Engineer: The target is the nucleoid-associated protein YbaB from Mycobacterium.

Target sequence: MSSVHPEVQKAMDFADQVSERLMASLDEMRTYTAERLSEDREIAVKVDMNGELVDLWLKPGVLDRKSAAAIAKEISRLVAAANEDAAAAVARLYQETTADEPAADVDEAS

Starting minibinder sequence: MIEVIRRLARRLAKSPNPPAQLAKKLLAVAKSIVEFFEKNPKSPEDRRVMRKVVKRIIKRVEEYVEEEEEKEKQ

Folding the sequences together gives this model.
Amino acid sequence: MSSVHPEVQKAMDFADQVSERLMASLDEMRTYTAERLSEDREIAVKVDMNGELVDLWLKPGVLDRKSAAAIAKEISRLVAAANEDAAAAVARLYQETTADEPAADVDEAS
Amino acid sequence: MIEVIRRLARRLAKSPNPPAQLAKKLLAVAKSIVEFFEKNPKSPEDRRVMRKVVKRIIKRVEEYVEEEEEKEKQ
């Protein structure tokens, strides 16, 4: 038995929809990872949306074929590229999420 | 409710990344709703619906902030 004014219910339903959209994007960003594989397919990295390394794979035997310095340089290059991918993906998701924004109510900062 | 929102906003201010920006937008929505009801008194039933929506937003942002702070401790 609701005595809520219809215009209030409608406004709160809309606010709820906007909030759910923002929450869904937040969750997607938090679980995002980007991967990069070296050209010779011997080294792979995975980074999260903060650019932190979350997985590193070295093909068996690579440590016998490449110096530690060469491996470190390749890892650094792959991580940088993966970070660019992650930043671009998260930026694109942010743009898509906020592109159809309601007027000033959503854009007003704290 | 405004004070809780304000405290969460301060805890988020340390993170400039896009998920923190979205969390701030969530708080802005909650703040706008609460401020509207403070300026435009509504029935107890109207306010109850408003509180449900605002509390959901606050809870989700609080969960995000707590997870981020836990990662910093490690």

All structures and binding effects here are computed, not measured.

What does the binder swap N40Y do?

Analyst: Predicted binding is about the same, so the starting design remains our reference. Neither asparagine nor tyrosine makes steady contact with the target from this loop position.

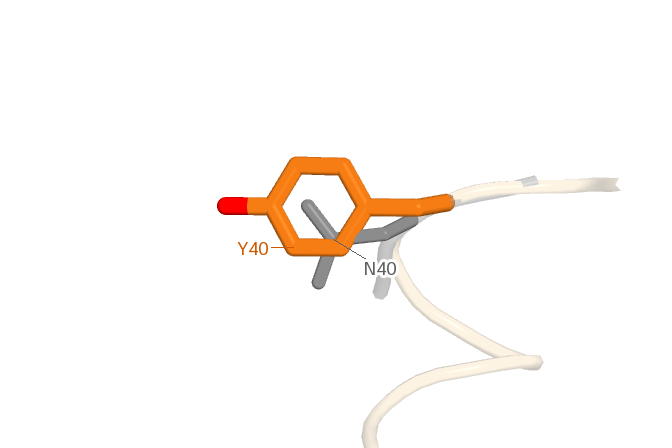
N40Y, with the old side chain gray and the new one orange; target residues, blue in close-ups, are too distant to appear here. Throughout, dashed lines are the polar contacts of just the one model drawn; some don't hold up in repeat predictions, and the text doesn't count them.

Engineer: And V53I, in helix 3?

Analyst: It makes no real difference to predicted binding, and the reference stays. Isoleucine adds a carbon but rests against target M12 just as valine does.

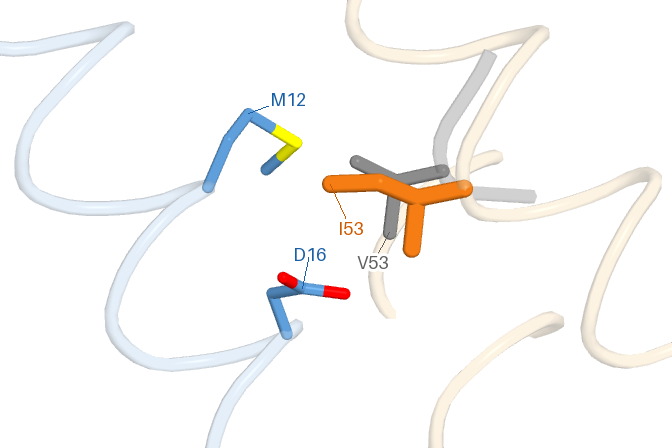
V53I beside target M12 and D16.

Engineer: What about R60H, further along that helix?

Analyst: This mutant is predicted to bind better and becomes the reference. Arginine forms a salt bridge with target D27, but also puts positive charge near target R30. Histidine hydrogen-bonds to D27 and keeps the packing against target M23. Being shorter and mostly neutral, it probably relieves the repulsion while preserving a polar partner for D27.

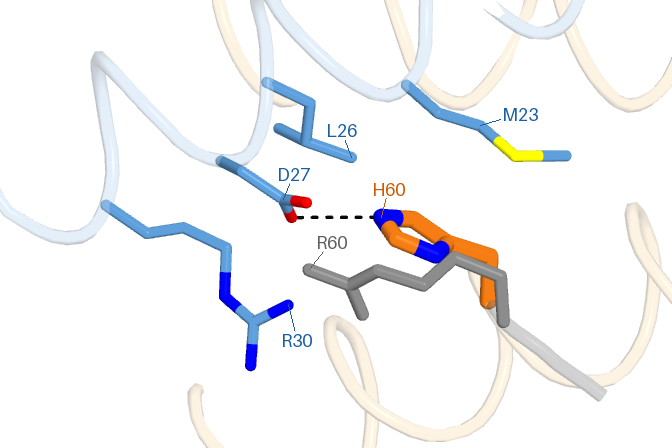
R60H with target M23, L26, D27 and R30.

Engineer: How does D46S, early in helix 3, fare?

Analyst: It is predicted to bind far worse. Aspartate hydrogen-bonds to both the backbone and side chain of target H5, and packs against H5 and V8. Serine only grazes that region. It is shorter and uncharged, and apparently cannot hold the target's N-terminal end in the same way.

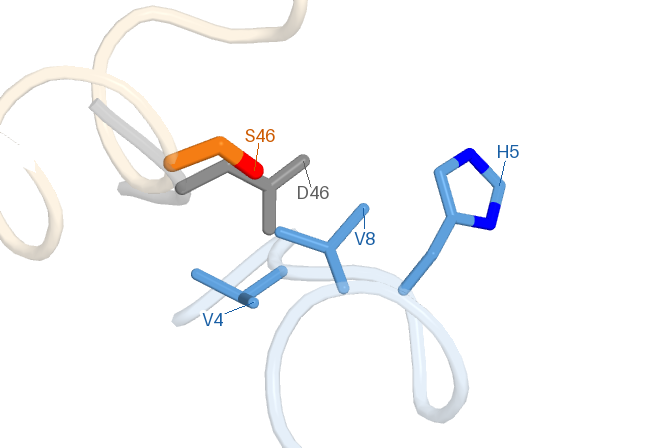
D46S near target V4, H5 and V8.

Engineer: What happens with L22A in the binder's helix 2?

Analyst: The prediction is worse binding. Leucine reaches target S25, L26, M29 and Y94, whereas alanine reaches only Y94. A lone methyl group likely leaves this largely hydrophobic patch underfilled.

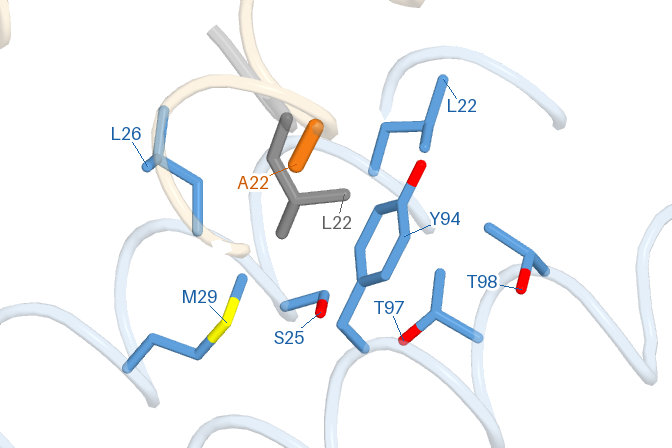
Binder L22A among target L22, S25, L26, M29 and Y94.

Engineer: And K25N, a turn along the helix?

Analyst: Predicted binding is much worse. Lysine lies against target Y94 and T98 and forms a salt bridge with target E101. Asparagine has no lasting contact, and the binder shifts position. Both lysine's length and its charge may matter, since this swap removes them together.

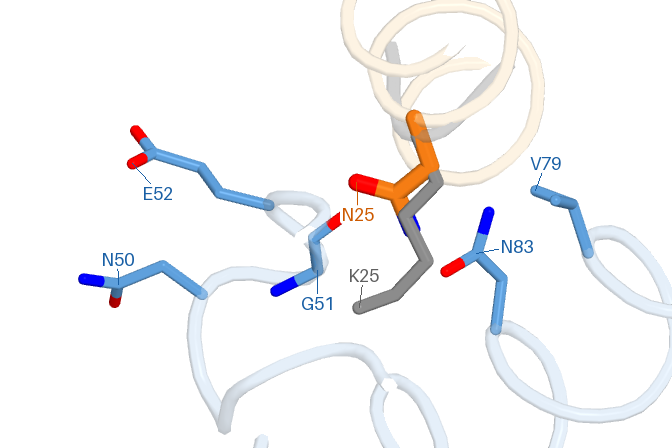
K25N, with the old binder laid onto the new pose, near target N50, G51, E52, V79 and N83.

Engineer: Suppose the binder takes K24Q, L26F and E45D together?

Analyst: That mutant is predicted to bind far worse. Position 24 stays off the target. In helix 2, binder L26 touches target S19, L22 and M23, while phenylalanine meets V18, L22 and T97 in a shifted pose. In helix 3, D45 gains a hydrogen bond to target S3, which glutamate only brushes. The bulky ring may drive the shift, but the swaps aren't separated.

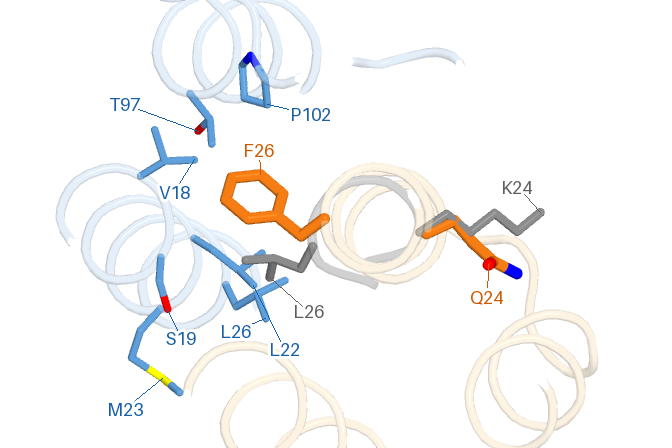
Binder L26F and K24Q, with target residues including V18, S19, L22, M23 and T97.

Engineer: What about P19A, K25W and D46Y?

Analyst: Far worse binding is predicted. The mutant has no reliable placement, so its contacts are unknown. It replaces the proline resting on target M29 and M49, the lysine paired with target E101 and the aspartate holding target H5. Any of those losses could contribute.

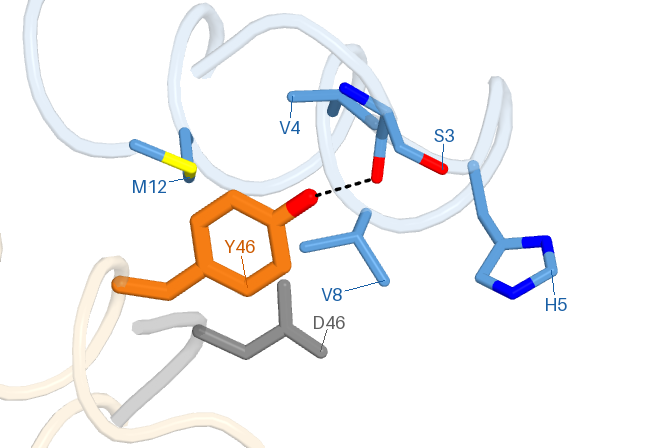
D46Y with target S3, V4, H5, V8 and M12.

Engineer: And F37W, V49P and E63M?

Analyst: This combination is also predicted to bind much worse, and where it sits is uncertain. In the reference, F37 touches target V8 and M12, V49 touches target V4 and M12, and E63 skims target R30. Proline lacks the backbone NH that helical hydrogen bonding uses, so V49P may distort helix 3, though the other swaps could share the blame.

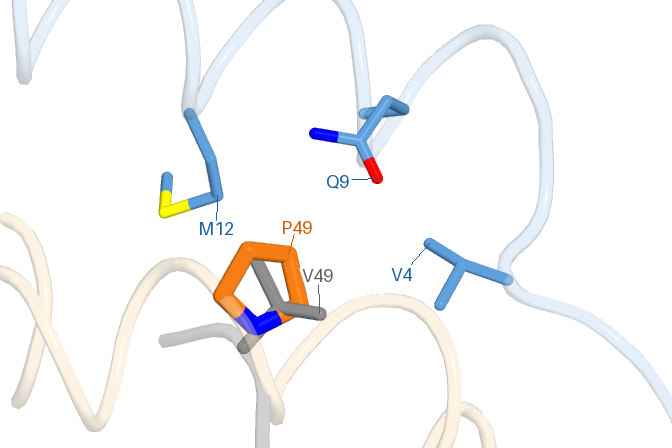
V49P, with the mutant laid onto the earlier design's pose, near target V4, Q9 and M12.

Engineer: How about N17S, P18L and I33A?

Analyst: Together they are predicted to bind better, and all three join R60H in the new reference. Loop position 17 has no steady contact either way. In helix 2, L18 keeps proline's contacts with target V90 and Y94, trading M29 for A91. A33 keeps target M12 but loses A15. Meanwhile binder V29 picks up A15, and binder F36 gains target V8 and A11. The smaller alanine may let its neighbours settle closer, but no single swap can be credited.

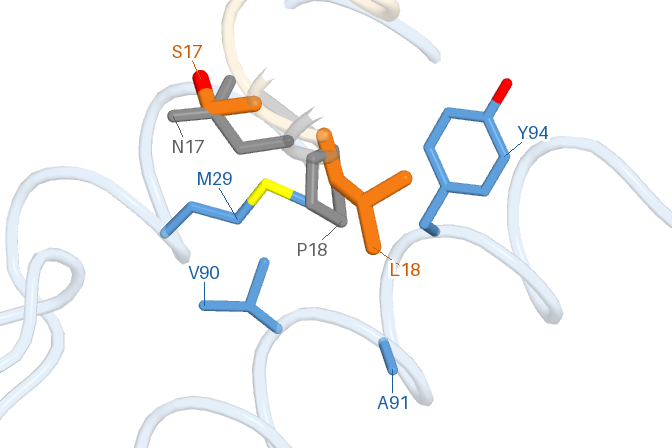
P18L and N17S with target M29, V90, A91 and Y94.

Engineer: What do A9I, L22A and S43T do to this binder?

Analyst: They make predicted binding far worse. Position 9, in helix 1, stays clear of the target. Alanine at 22 again retains only target Y94. In the loop, S43 hydrogen-bonds to the backbone of target S3, and threonine loses that bond. L22A is unfavorable alone in the earlier reference, and the lost bond may add to the cost.

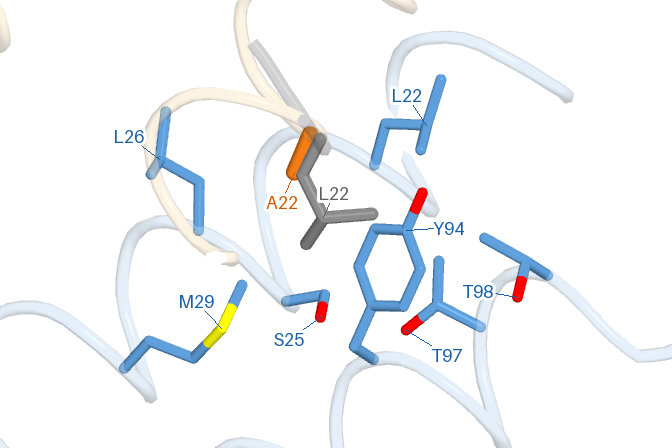
Binder L22A facing target residues including S25, L26, M29 and Y94.

Engineer: And R10K, in helix 1?

Analyst: Predicted binding is essentially unchanged, so the reference keeps arginine. Both residues are positive, and neither steadily engages the target.

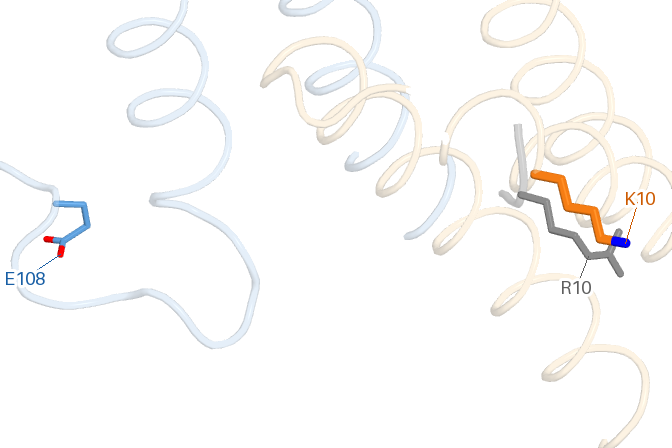
R10K with target E108.

Engineer: What about the binder swaps L22F, F36W and P41Q?

Analyst: The mutant is predicted to bind far worse. F22 keeps target S25, M29 and Y94, adding target L22 and T97 but losing L26. W36 keeps target V8 and exchanges E7 and A11 for M12. Glutamine loses the loop proline's contact with target H5. Binder L18 and P19 also lose some packing, so the larger rings may disturb the surrounding fit, although their individual effects are unresolved.

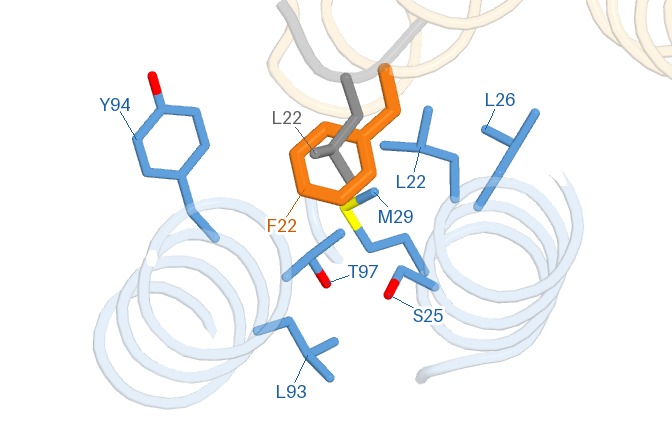
Binder L22F with target residues including L22, S25, L26, M29, Y94 and T97.

Engineer: And K25S, D46N and E68N together?

Analyst: Binding is predicted to be much worse, with no dependable pose to inspect. In the reference, K25 lies against target L22, Y94 and T98, D46 holds target H5, and E68 hydrogen-bonds to target N50. The mutant may therefore weaken several separate attachment points at once.

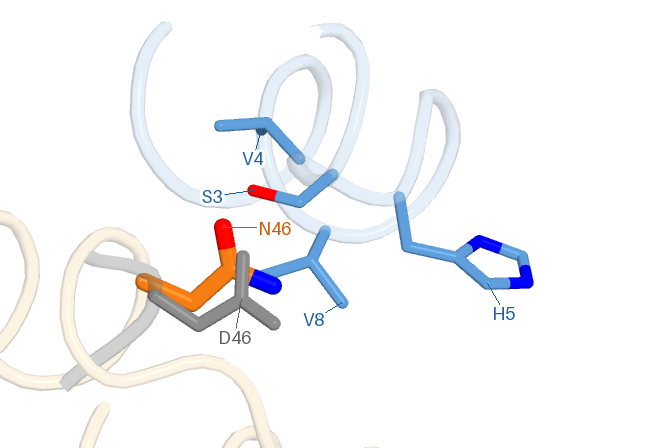
D46N beside target S3, V4, H5 and V8.

Engineer: What does D46L do alone?

Analyst: It is predicted to bind far worse. Leucine still touches target V8, but its hydrocarbon side chain cannot hydrogen-bond to target H5. Hydrophobic packing seems a poor substitute for those bonds.

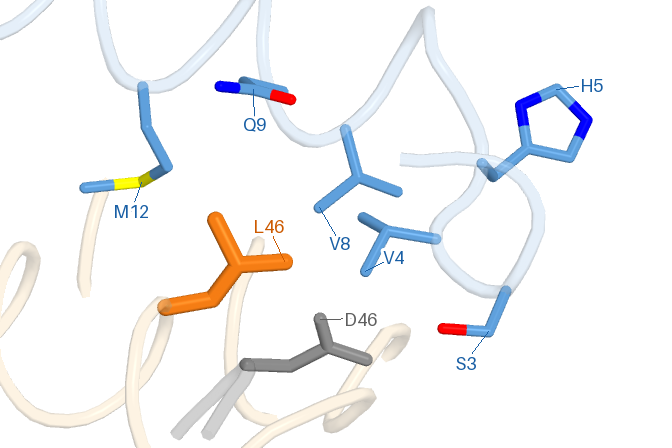
D46L with target S3, V4, H5, V8, Q9 and M12.

Engineer: And D46N alone?

Analyst: Here too, predicted binding is far worse. Asparagine is nearly aspartate's size, yet it loses target H5 and V8 and touches M12 instead. Its amide removes the charge and replaces an accepting oxygen with a donor group. Alongside the serine and leucine results, this suggests the site needs the carboxylate itself.

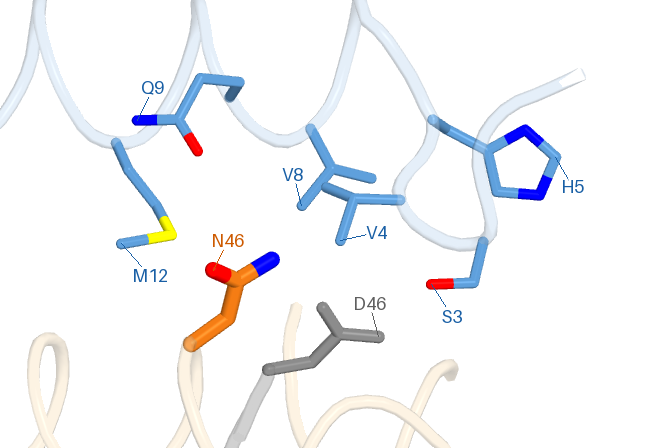
D46N with target S3, V4, H5, V8, Q9 and M12.

Engineer: How do L18M, P19E and E67D fare?

Analyst: They are predicted to bind much worse as a set. Methionine keeps target V90 and Y94, exchanging A91 for M29. Glutamate at 19 keeps target M29 and adds L26, but loses proline's contacts with M49 and V90. D67 preserves the salt bridge to target R30. Placing a charge in a hydrophobic patch makes P19E a plausible cause, but it isn't isolated.

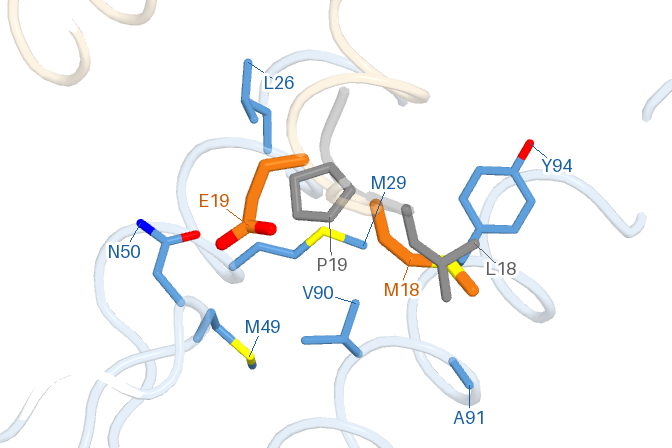
P19E and L18M with target residues including L26, M29, M49, V90 and Y94.

Engineer: What about A28I, in helix 2?

Analyst: Predicted binding stays about level, and the swap isn't kept. Neither side chain makes sustained contact with the target, so the added bulk appears to offer nothing.

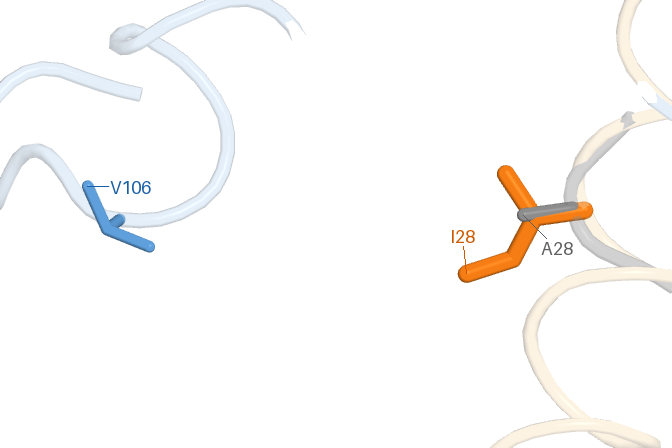
A28I with target V106.

Engineer: Which design is best overall?

Analyst: The reference carrying N17S, P18L, I33A and R60H. It is predicted to bind far better than the start, with a confidently modelled interface.

Its sequence is: MIEVIRRLARRLAKSPSLPAQLAKKLLAVAKSAVEFFEKNPKSPEDRRVMRKVVKRIIKHVEEYVEEEEEKEKQ

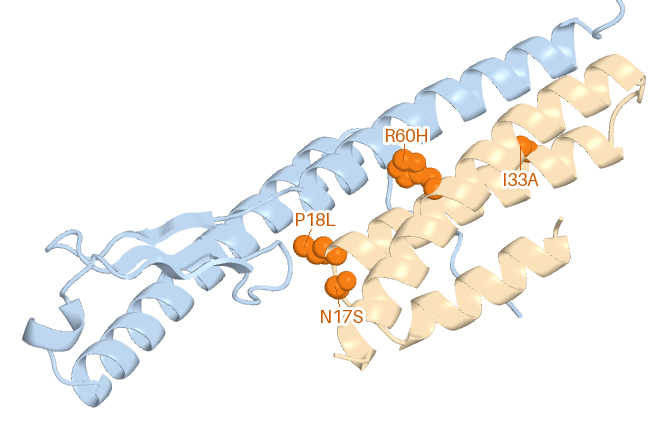
The whole final complex, with the target pale blue, the binder pale orange and side chains that differ from the start as orange spheres.

Engineer: So what does this target want from a binder?

Analyst: The predictions favor closely fitted hydrophobic packing from helices 2 and 3, secured by specific polar contacts. Binder L18, P19 and L22 cover the patch around target M29, V90 and Y94, with leucine preferred to alanine at 22 and the long lysine preferred to asparagine at 25. Binder L26 and I57 meet target S19 and M23, while binder A33, F36, V49 and M50 supply nonpolar contacts around target V8 and M12.

The clearest polar preference is aspartate at binder position 46, bonding to target H5. Further along, binder R56 pairs with target D16 and E20, and binder E67 with target R30. At 60, histidine is favored over arginine, probably because it bonds to target D27 without repelling R30.

The predictions argue against replacing binder D46 or shortening its L22 or K25. Larger rings at packed sites, proline within helix 3 and charge at 19 also look unfavorable, though that evidence comes only from combined swaps. Single swaps away from the interface, at 10, 28 and 40, leave predicted binding about the same.